Designing a nanobody against a Chloroflexota acyltransferase domain protein

The surface that this nanobody covers is a patchwork of helices and loops on a phospholipid/glycerol acyltransferase domain-containing protein from an unclassified Chloroflexota bacterium. Nothing here is measured: every structure and every effect on binding is a computational prediction.

Target sequence: MANVLVQGSREQALVESKPHRWALSFWARGFRRLARQQVVMRHVRRFCQPMELAGLEHLSQLPTPAIIIANHTSHFDVVIALSILPERLYSRVAVAAAADRFYTGKIKDRIKGAWHSLRYNTYPITRGGGRAALTHSEWLLEHDWSLLLFPEGKRSRTGELLPFHPGPAILALRQGVPVLPVHIEGASNILQPGTRWARPAAVRVKAGPPLAFDGNDSVQEAMAKMEAAMRALAQPQPVEVVESREPSLAGRR

Starting nanobody: DVQLVESGGGLVQPGGSLRLSCAASGDTFLILAMGWYRQAPGKQRELVATIYISGRTKYADSVKGRFTISRDNAKNTVYLQMNSLRPEDTAVYYCNANSVGEDYTNTKYWGQGTLVTVSS

A model of the two together, with the target as the first chain:
Amino acid sequence: MANVLVQGSREQALVESKPHRWALSFWARGFRRLARQQVVMRHVRRFCQPMELAGLEHLSQLPTPAIIIANHTSHFDVVIALSILPERLYSRVAVAAAADRFYTGKIKDRIKGAWHSLRYNTYPITRGGGRAALTHSEWLLEHDWSLLLFPEGKRSRTGELLPFHPGPAILALRQGVPVLPVHIEGASNILQPGTRWARPAAVRVKAGPPLAFDGNDSVQEAMAKMEAAMRALAQPQPVEVVESREPSLAGRR
Amino acid sequence: DVQLVESGGGLVQPGGSLRLSCAASGDTFLILAMGWYRQAPGKQRELVATIYISGRTKYADSVKGRFTISRDNAKNTVYLQMNSLRPEDTAVYYCNANSVGEDYTNTKYWGQGTLVTVSS
Repeated sequence: MANVLVQGSREQALVESKPHRWALSFWARGFRRLARQQVVMRHVRRFCQPMELAGLEHLSQLPTPAIIIANHTSHFDVVIALSILPERLYSRVAVAAAADRFYTGKIKDRIKGAWHSLRYNTYPITRGGGRAALTHSEWLLEHDWSLLLFPEGKRSRTGELLPFHPGPAILALRQGVPVLPVHIEGASNILQPGTRWARPAAVRVKAGPPLAFDGNDSVQEAMAKMEAAMRALAQPQPVEVVESREPSLAGRR
Repeated sequence: DVQLVESGGGLVQPGGSLRLSCAASGDTFLILAMGWYRQAPGKQRELVATIYISGRTKYADSVKGRFTISRDNAKNTVYLQMNSLRPEDTAVYYCNANSVGEDYTNTKYWGQGTLVTVSS
């Protein structure tokens, strides 16, 4: 699998995925708010048992637009990450997705991509380096949308944190937005390789303090900060038990 | 490599206004952010304002509400509108660009500096 924010899906697929603007419409946002309970929270309540949360105050206080980065070990990571967001972040967040899966020129893939954009507000990214790989992400941030990104570029099969790609750092530095790290542990146990059905598993989610960068930071320094913050969240810490499967966790603020 | 050409400094009375310009030219993979720094006599160089390529801005607390940084993407030019100037704003003002090459190595570029004098 190619790097996140890099690697060529067809340039045409990126252009044809402009449907993500319709995914930002009032009607799509309204549908997505309803779908949060039917899809996102339902999956969390069913499969994240128990679910341990730490650091949610960092999300509540996060200035927007922002970049939220999460490690990636499971297909459920998107749903889990969306479930912990306060409503103000959830209502204006977009999720990066590989364009080669959903946003190709094939009609079947475009239909799947449109459905994902409606349900999760996903947007296509090209795999590969350079300015073109960042086009949609920068457009979203410039229009006050926050992003959910997976800086490893692919799911980790071992559960260990993979090296980060420079894209998230470049976005933060160019757009002048904070980066908030989220670490998800245990999600890979929900649907293990070789099984047909998802099953409940213990999940631990930790949100860290937002990282701020100024105009003097280098890409390498920003990447190192992001990796260090993510690794710090991966460390064991005192466990706080919360009832995070409730919609009220996201809505009661 | 990026070249920064500053203009617009000068002498102004307290309460007056000046507009600084910084035109960027040259070749680089990406410009991350541009901004203005200033250095008063006997002081260290300090950040005044940053504008990101996105158009987002940050200001030092001492200039918030009085200074406005802006950019013209078509001309690769950054402006600093300085209003309600005070004698403590007297300094050499430097344009700065933080850029990155294709190998993700950062290079910071500086202008020559332009003197702003606010005298009673």

Both chains are numbered sequentially, without an antibody numbering scheme. The nanobody's first two binding loops, CDR1 and CDR2, gather around the target's Leu173 to Val177, where a helix ends. Its third, CDR3, meets the target's Pro166 and Ile170 and the stretch from Gly215 to Val219. Each design makes one change to the current lead, which is at first the starting nanobody.

1. The binder's Tyr52, in CDR2, lies against the target's Leu173 to Gly176 and hydrogen bonds to the backbone of Phe213. What verdict would you give Tyr52 to Trp? Neutral; predicted binding is about flat, and the lead stays. Trp keeps much of the same footing, touches the target's Asp214 and trades the bond to Phe213 for one to the Leu173 backbone. One large aromatic side chain can apparently stand in for another.

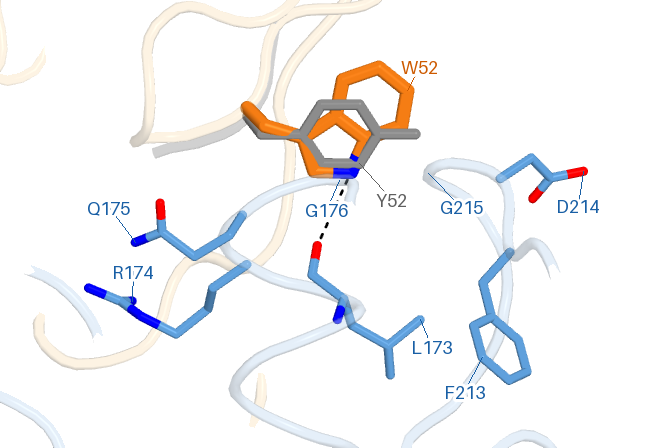
Tyr52 to Trp beside the target's Leu173 to Gly176 and Phe213 to Gly215, with the old side chain gray, the new one orange and the target's residues blue. Throughout, dashed lines are the polar contacts of just the one model drawn; a bond that most other predictions lack is treated as absent in the text.

2. The same binder tyrosine spans two target segments, reaching both Gln175 and Phe213. Would Tyr52 to Gly help or hurt the interaction? It is predicted to hurt badly, and the binder can no longer be placed reliably on the target. Glycine offers neither ring nor hydroxyl and makes the loop more flexible, so a central support is probably gone.

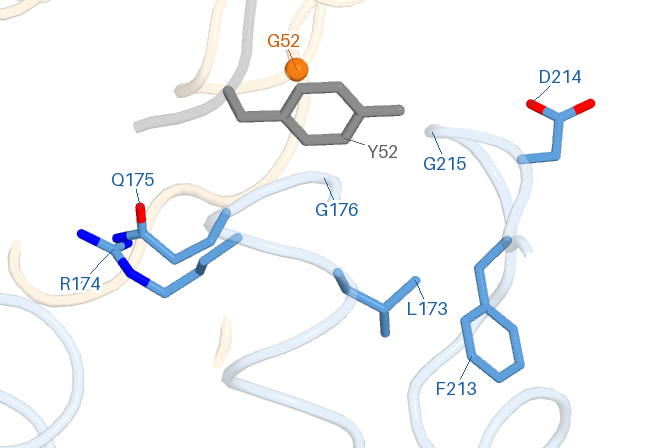
Tyr52 to Gly beside the target's Leu173 to Gly176 and Phe213 to Gly215.

3. Next door, the binder's Ile53 rests against the target's Arg174, and their backbones share a hydrogen bond. Does the Ile53 to Ala variant bind less well than the current lead? No, it is predicted to bind far better, and it becomes the lead. Alanine keeps both interactions, while the binder's Arg56 gains a bond to the target's Gln175 backbone. A few contacts elsewhere fade, including that of the binder's Tyr37 with Asn216. A smaller side chain may let CDR2 settle more comfortably against the helix end.

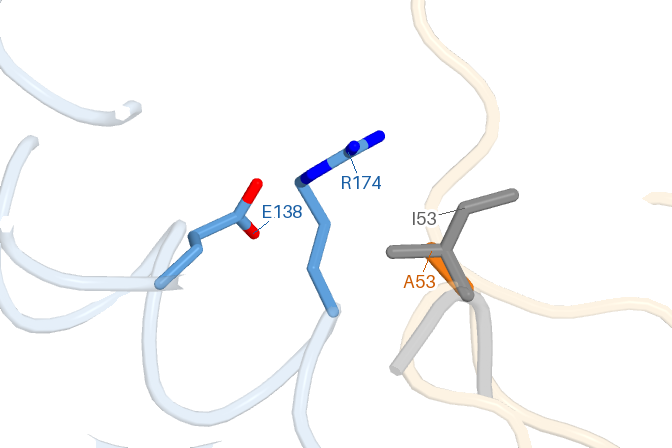
Ile53 to Ala near the target's Glu138 and Arg174.

4. In CDR3, the binder's Lys108 touches the target's Asn216 and hydrogen bonds to its side chain and backbone. Would Lys108 to Phe tighten or loosen the grip? Tighten it, by prediction, so the lead now carries both Ala53 and Phe108. The ring gives up those bonds but lies against Asn216 and Ser218, and the binder's framework residue Leu47 now meets Asp214. Hydrogen bonds from a flexible lysine must compete with water, and a broad nonpolar contact may be worth more.

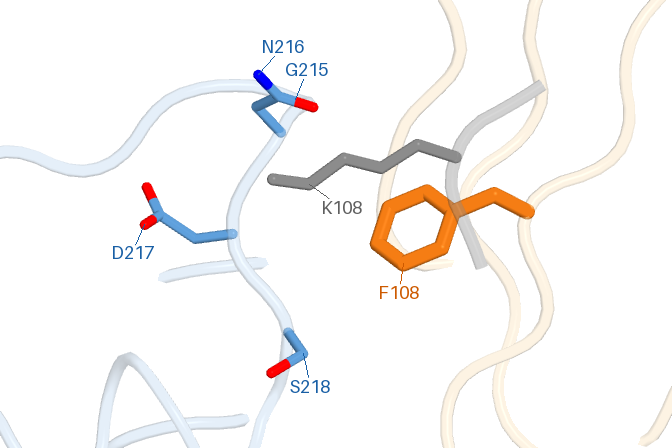
Lys108 to Phe beside the target's Gly215 to Ser218.

5. The binder's Thr28, in CDR1, has no lasting contact with the target. How would you judge Thr28 to Tyr? Neutral; computed binding hardly moves, and threonine stays. Tyrosine finds no consistent partner either, so its extra surface seems to go unused.

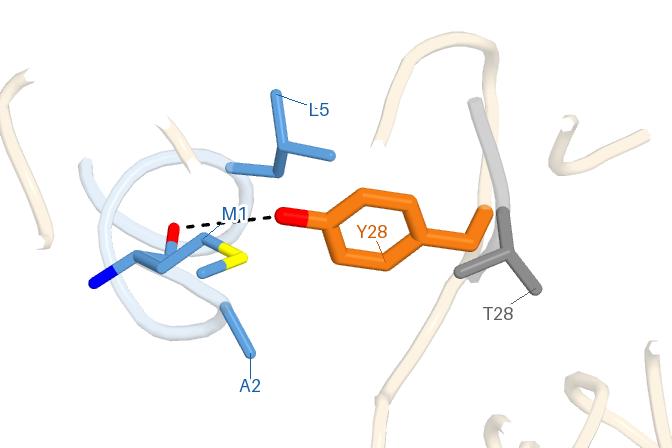
Thr28 to Tyr near the target's Met1, Ala2 and Leu5.

6. The binder's Ala53 touches the target's Arg174 and bonds with it backbone to backbone. With Phe108 now present, would Ala53 to Ile help or hurt? Hurt, and by a large predicted margin. Isoleucine keeps the same contacts, but the binder's Ser54 loses its backbone bond with Arg174, Arg56 loses a bond to Gln175, and Phe108 leaves Ser218. Although some contacts are gained elsewhere, alanine is favored with either residue at 108, which suggests that bulk at 53 disturbs its neighbors.

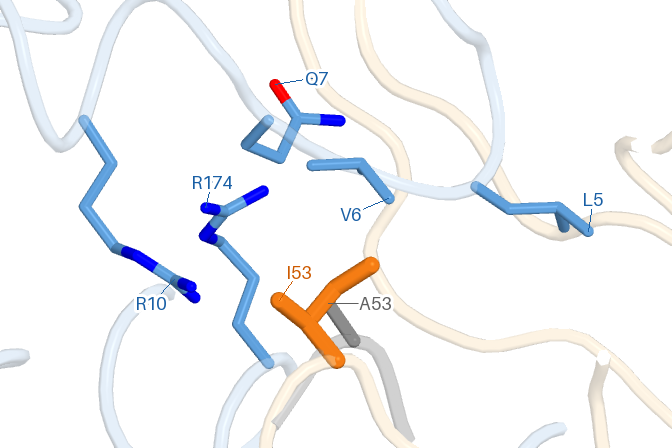
Ala53 to Ile near the target's Arg174, Leu5 to Gln7, and Arg10.

7. The binder's Val100, in CDR3, only grazes the target's Val219. Does the Val100 to Glu variant bind less well than the current lead? Yes, far less well in the prediction. Glutamate forms a salt bridge with the target's Arg131 and touches Val219, but the binder shifts, its Leu30 leaving Arg174 and its Phe108 leaving Ser218. The new charge pair probably cannot repay that displacement and the cost of putting a charge beside a nonpolar residue.

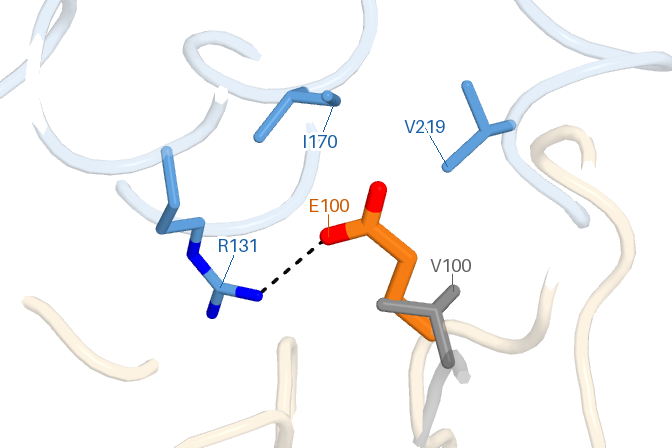
Val100 to Glu near the target's Arg131, Ile170 and Val219.

8. In the current lead, the binder's Tyr52 covers the target's Gln175, Gly176 and Asp214 and still bonds to the Phe213 backbone. Would Tyr52 to Val tighten or loosen the grip? Loosen it greatly, the modelling says. Valine touches Arg174 to Gly176 but neither Phe213 nor Asp214. The binder moves, and its Leu47 also loses Asp214. Valine looks too short to join the two target segments.

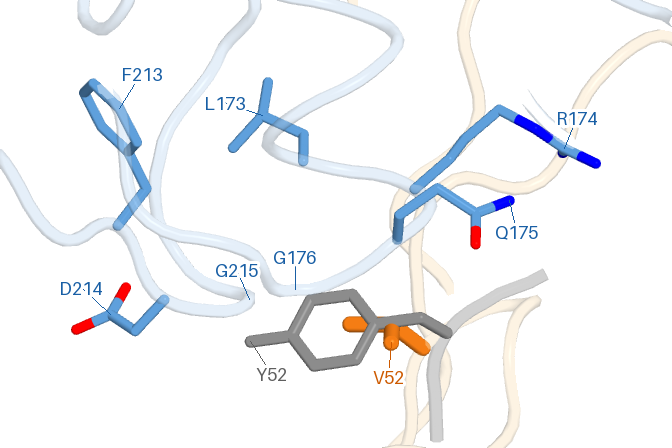
Tyr52 to Val beside the target's Leu173 to Gly176 and Phe213 to Gly215.

9. The binder's Phe108 lies against the target's Asn216 and Ser218. What is your verdict on Phe108 to Leu? Neutral; expected binding is about the same, and phenylalanine stays. Leucine keeps Asn216 but not Ser218. The binder's Asn96 and Asn98 pick up contacts with Asn216, while Leu47 and Tyr52 let go of Asp214. A sizeable nonpolar side chain seems sufficient here, with or without a ring.

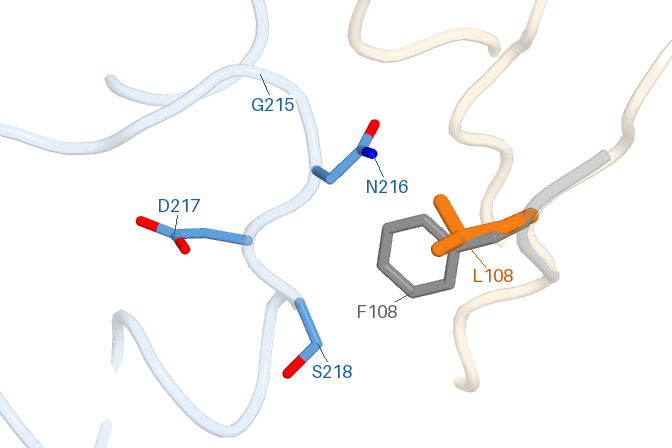
Phe108 to Leu beside the target's Gly215 to Ser218.

10. Would Phe108 to Gly, which removes the binder's ring from the target's Asn216 and Ser218, help or hurt? Hurt; predicted binding is plainly weaker. Glycine makes no lasting contact. As with leucine, the binder's Leu47 and Tyr52 lose Asp214, so that loss alone is unlikely to be the cause. More likely, nothing at 108 is left to cover Asn216.

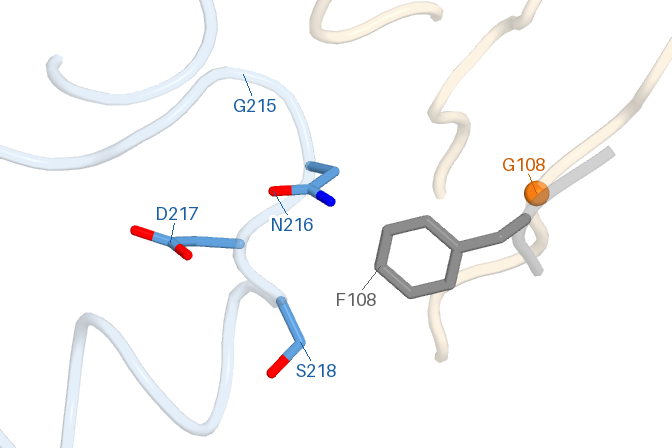
Phe108 to Gly beside the target's Gly215 to Ser218.

11. The binder's Tyr104, in CDR3, sits on a nonpolar patch formed by the target's Pro166 and Ile170. Does the Tyr104 to Leu variant bind less well than the current lead? No, it is predicted to bind about as well, and the lead is unchanged. Leucine keeps Pro166 and loses Ile170, while the binder's Val100 draws closer to Val219 and its Phe29 gains a backbone bond to Arg131. This patch appears content with either hydrophobic shape.

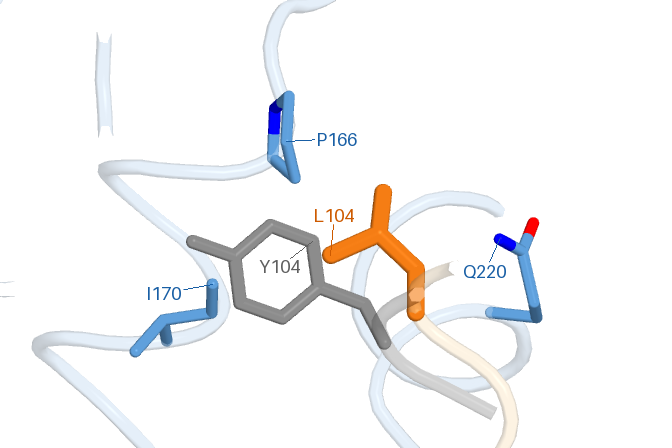
Tyr104 to Leu near the target's Pro166, Ile170 and Gln220.

12. The binder's Arg56, in CDR2, hydrogen bonds to the target's Leu141 backbone and to both backbone and side chain of Gln175, and it leans on Val177. Would Arg56 to Lys tighten or loosen the grip? The prediction is a much looser grip, with no dependable placement of the binder. Lysine keeps the charge, but its shorter side chain and single amino group probably cannot serve the scattered partners that arginine's broad, flat tip reaches together.

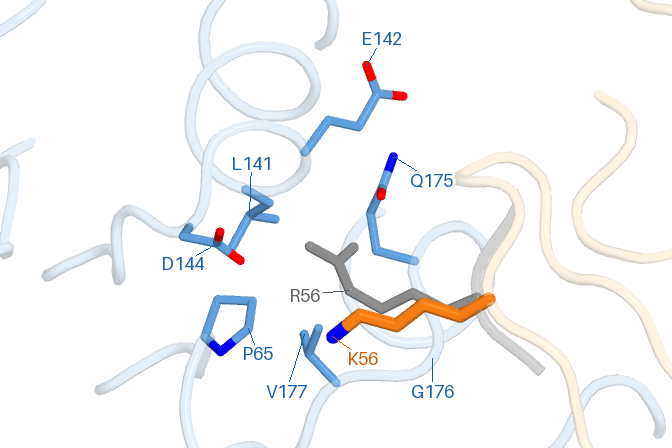
Arg56 to Lys near the target's Leu141, Asp144 and Gln175 to Val177.

13. Back at the binder's Tyr52, the side chain links the target's Gln175 and Gly176 with Phe213 and Asp214. What verdict would you give Tyr52 to Leu? Unfavorable; predicted binding falls steeply. Leucine merely brushes Leu173 to Gly176 and Gly215. The binder shifts, taking its Leu30 off Arg174, Leu47 off Asp214 and Arg56 off Leu141, and new contacts elsewhere do not compensate. Hydrophobicity alone does not seem to replace the ring.

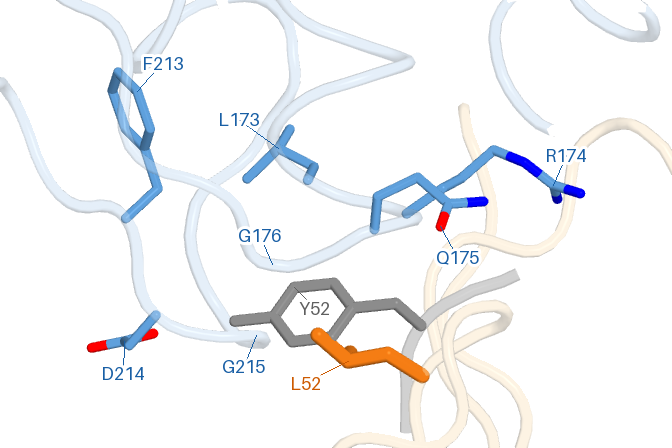
Tyr52 to Leu beside the target's Leu173 to Gly176 and Phe213 to Gly215.

14. Isoleucine branches closer to the backbone than leucine does. Would Tyr52 to Ile, at that same binder position between the target's Gln175 and Phe213, help or hurt? Hurt, again heavily in the prediction. Isoleucine touches only Arg174 and Gln175, and the binder shifts with the same gains and losses elsewhere as for leucine. Of the replacements tried, only Trp holds level, suggesting a need for a large aromatic side chain that can also hydrogen bond.

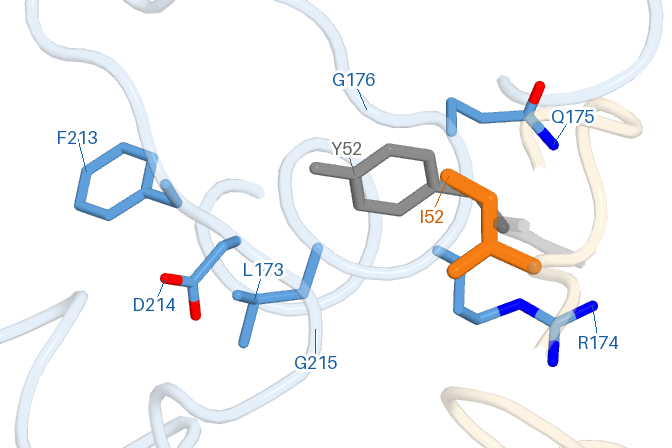
Tyr52 to Ile beside the target's Leu173 to Gly176 and Phe213 to Gly215.

15. The binder's Phe108 covers the target's polar Asn216 and Ser218. Does the Phe108 to Glu variant bind less well than the current lead? Yes, it is computed to bind far less well, and no trustworthy arrangement of the complex emerges. This target loop also carries Asp214 and Asp217, so repulsion between negative charges could explain why glutamate fares worse than even glycine.

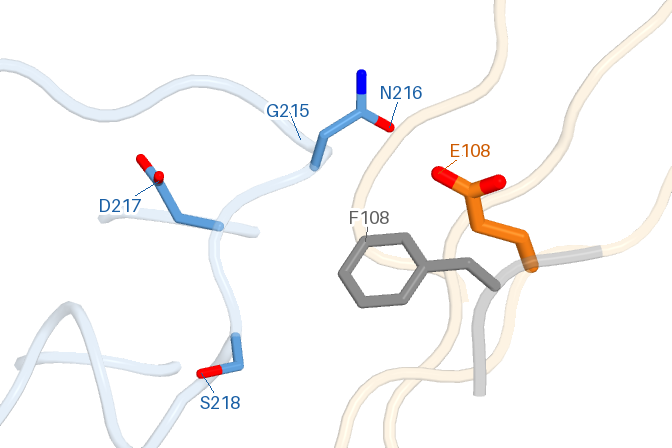
Phe108 to Glu beside the target's Gly215 to Ser218.

16. The binder's Leu32, in CDR1, nestles against the target's Leu173 and Arg174. Would Leu32 to Asp tighten or loosen the grip? Loosen it sharply, by prediction, leaving the binder's position uncertain. Despite the nearby arginine, this spot probably needs nonpolar contact, and burying a short charged side chain against Leu173 would be costly.

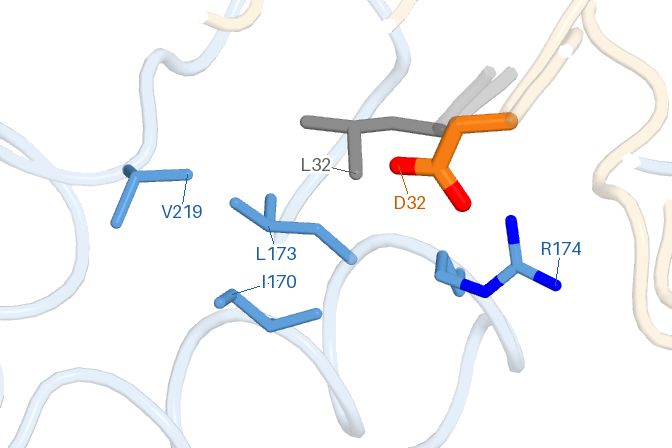
Leu32 to Asp, laid onto the earlier design's pose, near the target's Ile170, Leu173, Arg174 and Val219.

17. The binder's Thr50, in CDR2, makes only glancing contact with the target's Gly215. How would you judge Thr50 to Ser? Unfavorable; predicted binding drops a long way. Serine skims Gly215 just as threonine does, so the direct contact does not explain the result. Elsewhere, the binder's Leu47 and Tyr52 lose Asp214, and Arg56 trades its bond to the Gln175 backbone for a salt bridge with Asp144. Threonine's methyl group may help hold CDR2 in shape.

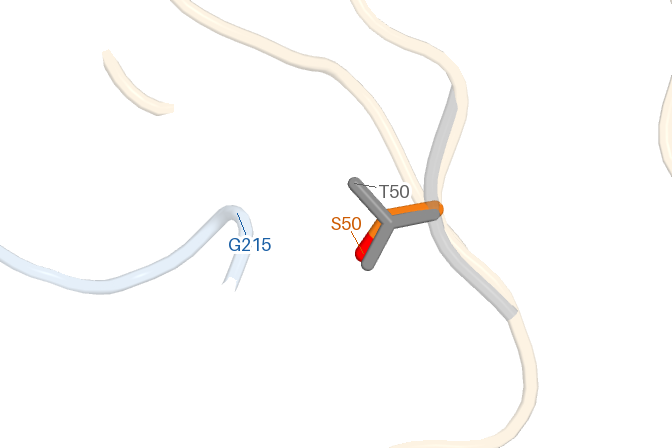
Thr50 to Ser near the target's Gly215.

The best design overall comes from design 4 and carries Ile53 to Ala and Lys108 to Phe. It is predicted to bind far better than the starting nanobody, with a confidently modelled interface.

Final nanobody: DVQLVESGGGLVQPGGSLRLSCAASGDTFLILAMGWYRQAPGKQRELVATIYASGRTKYADSVKGRFTISRDNAKNTVYLQMNSLRPEDTAVYYCNANSVGEDYTNTFYWGQGTLVTVSS

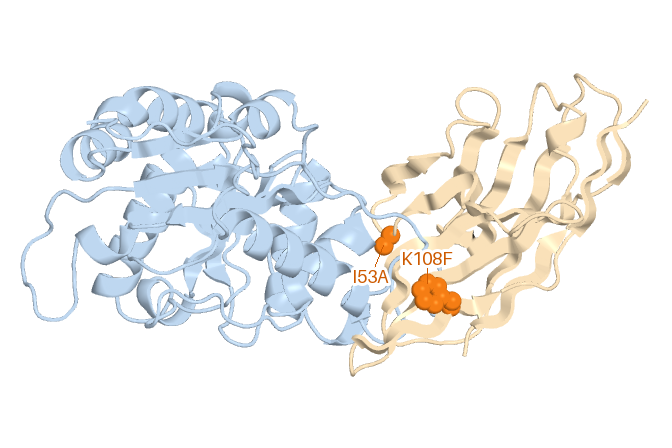
The whole final complex, with the target pale blue, the binder pale orange and the side chains that differ from the start as orange spheres.

The predictions favor a binder that holds both the target's helix end, from Leu173 to Val177, and its stretch from Phe213 to Val219. On the binder, that means a large aromatic residue, Tyr or Trp, at 52, a small alanine at 53, arginine at 56 for the Leu141 and Gln175 hydrogen bonds, and nonpolar leucine at 32 against Leu173 and Arg174. Position 108 does best with Phe or Leu over Asn216, and 104 accepts Tyr or Leu against Pro166. Threonine is worth keeping at 50, while tyrosine at 28 adds nothing evident.

The predictions disfavor acidic side chains at binder positions 32, 100 and 108, glycine at 52 or 108, aliphatic residues at 52 and isoleucine at 53. They also warn against two changes that look conservative, Arg56 to Lys and Thr50 to Ser.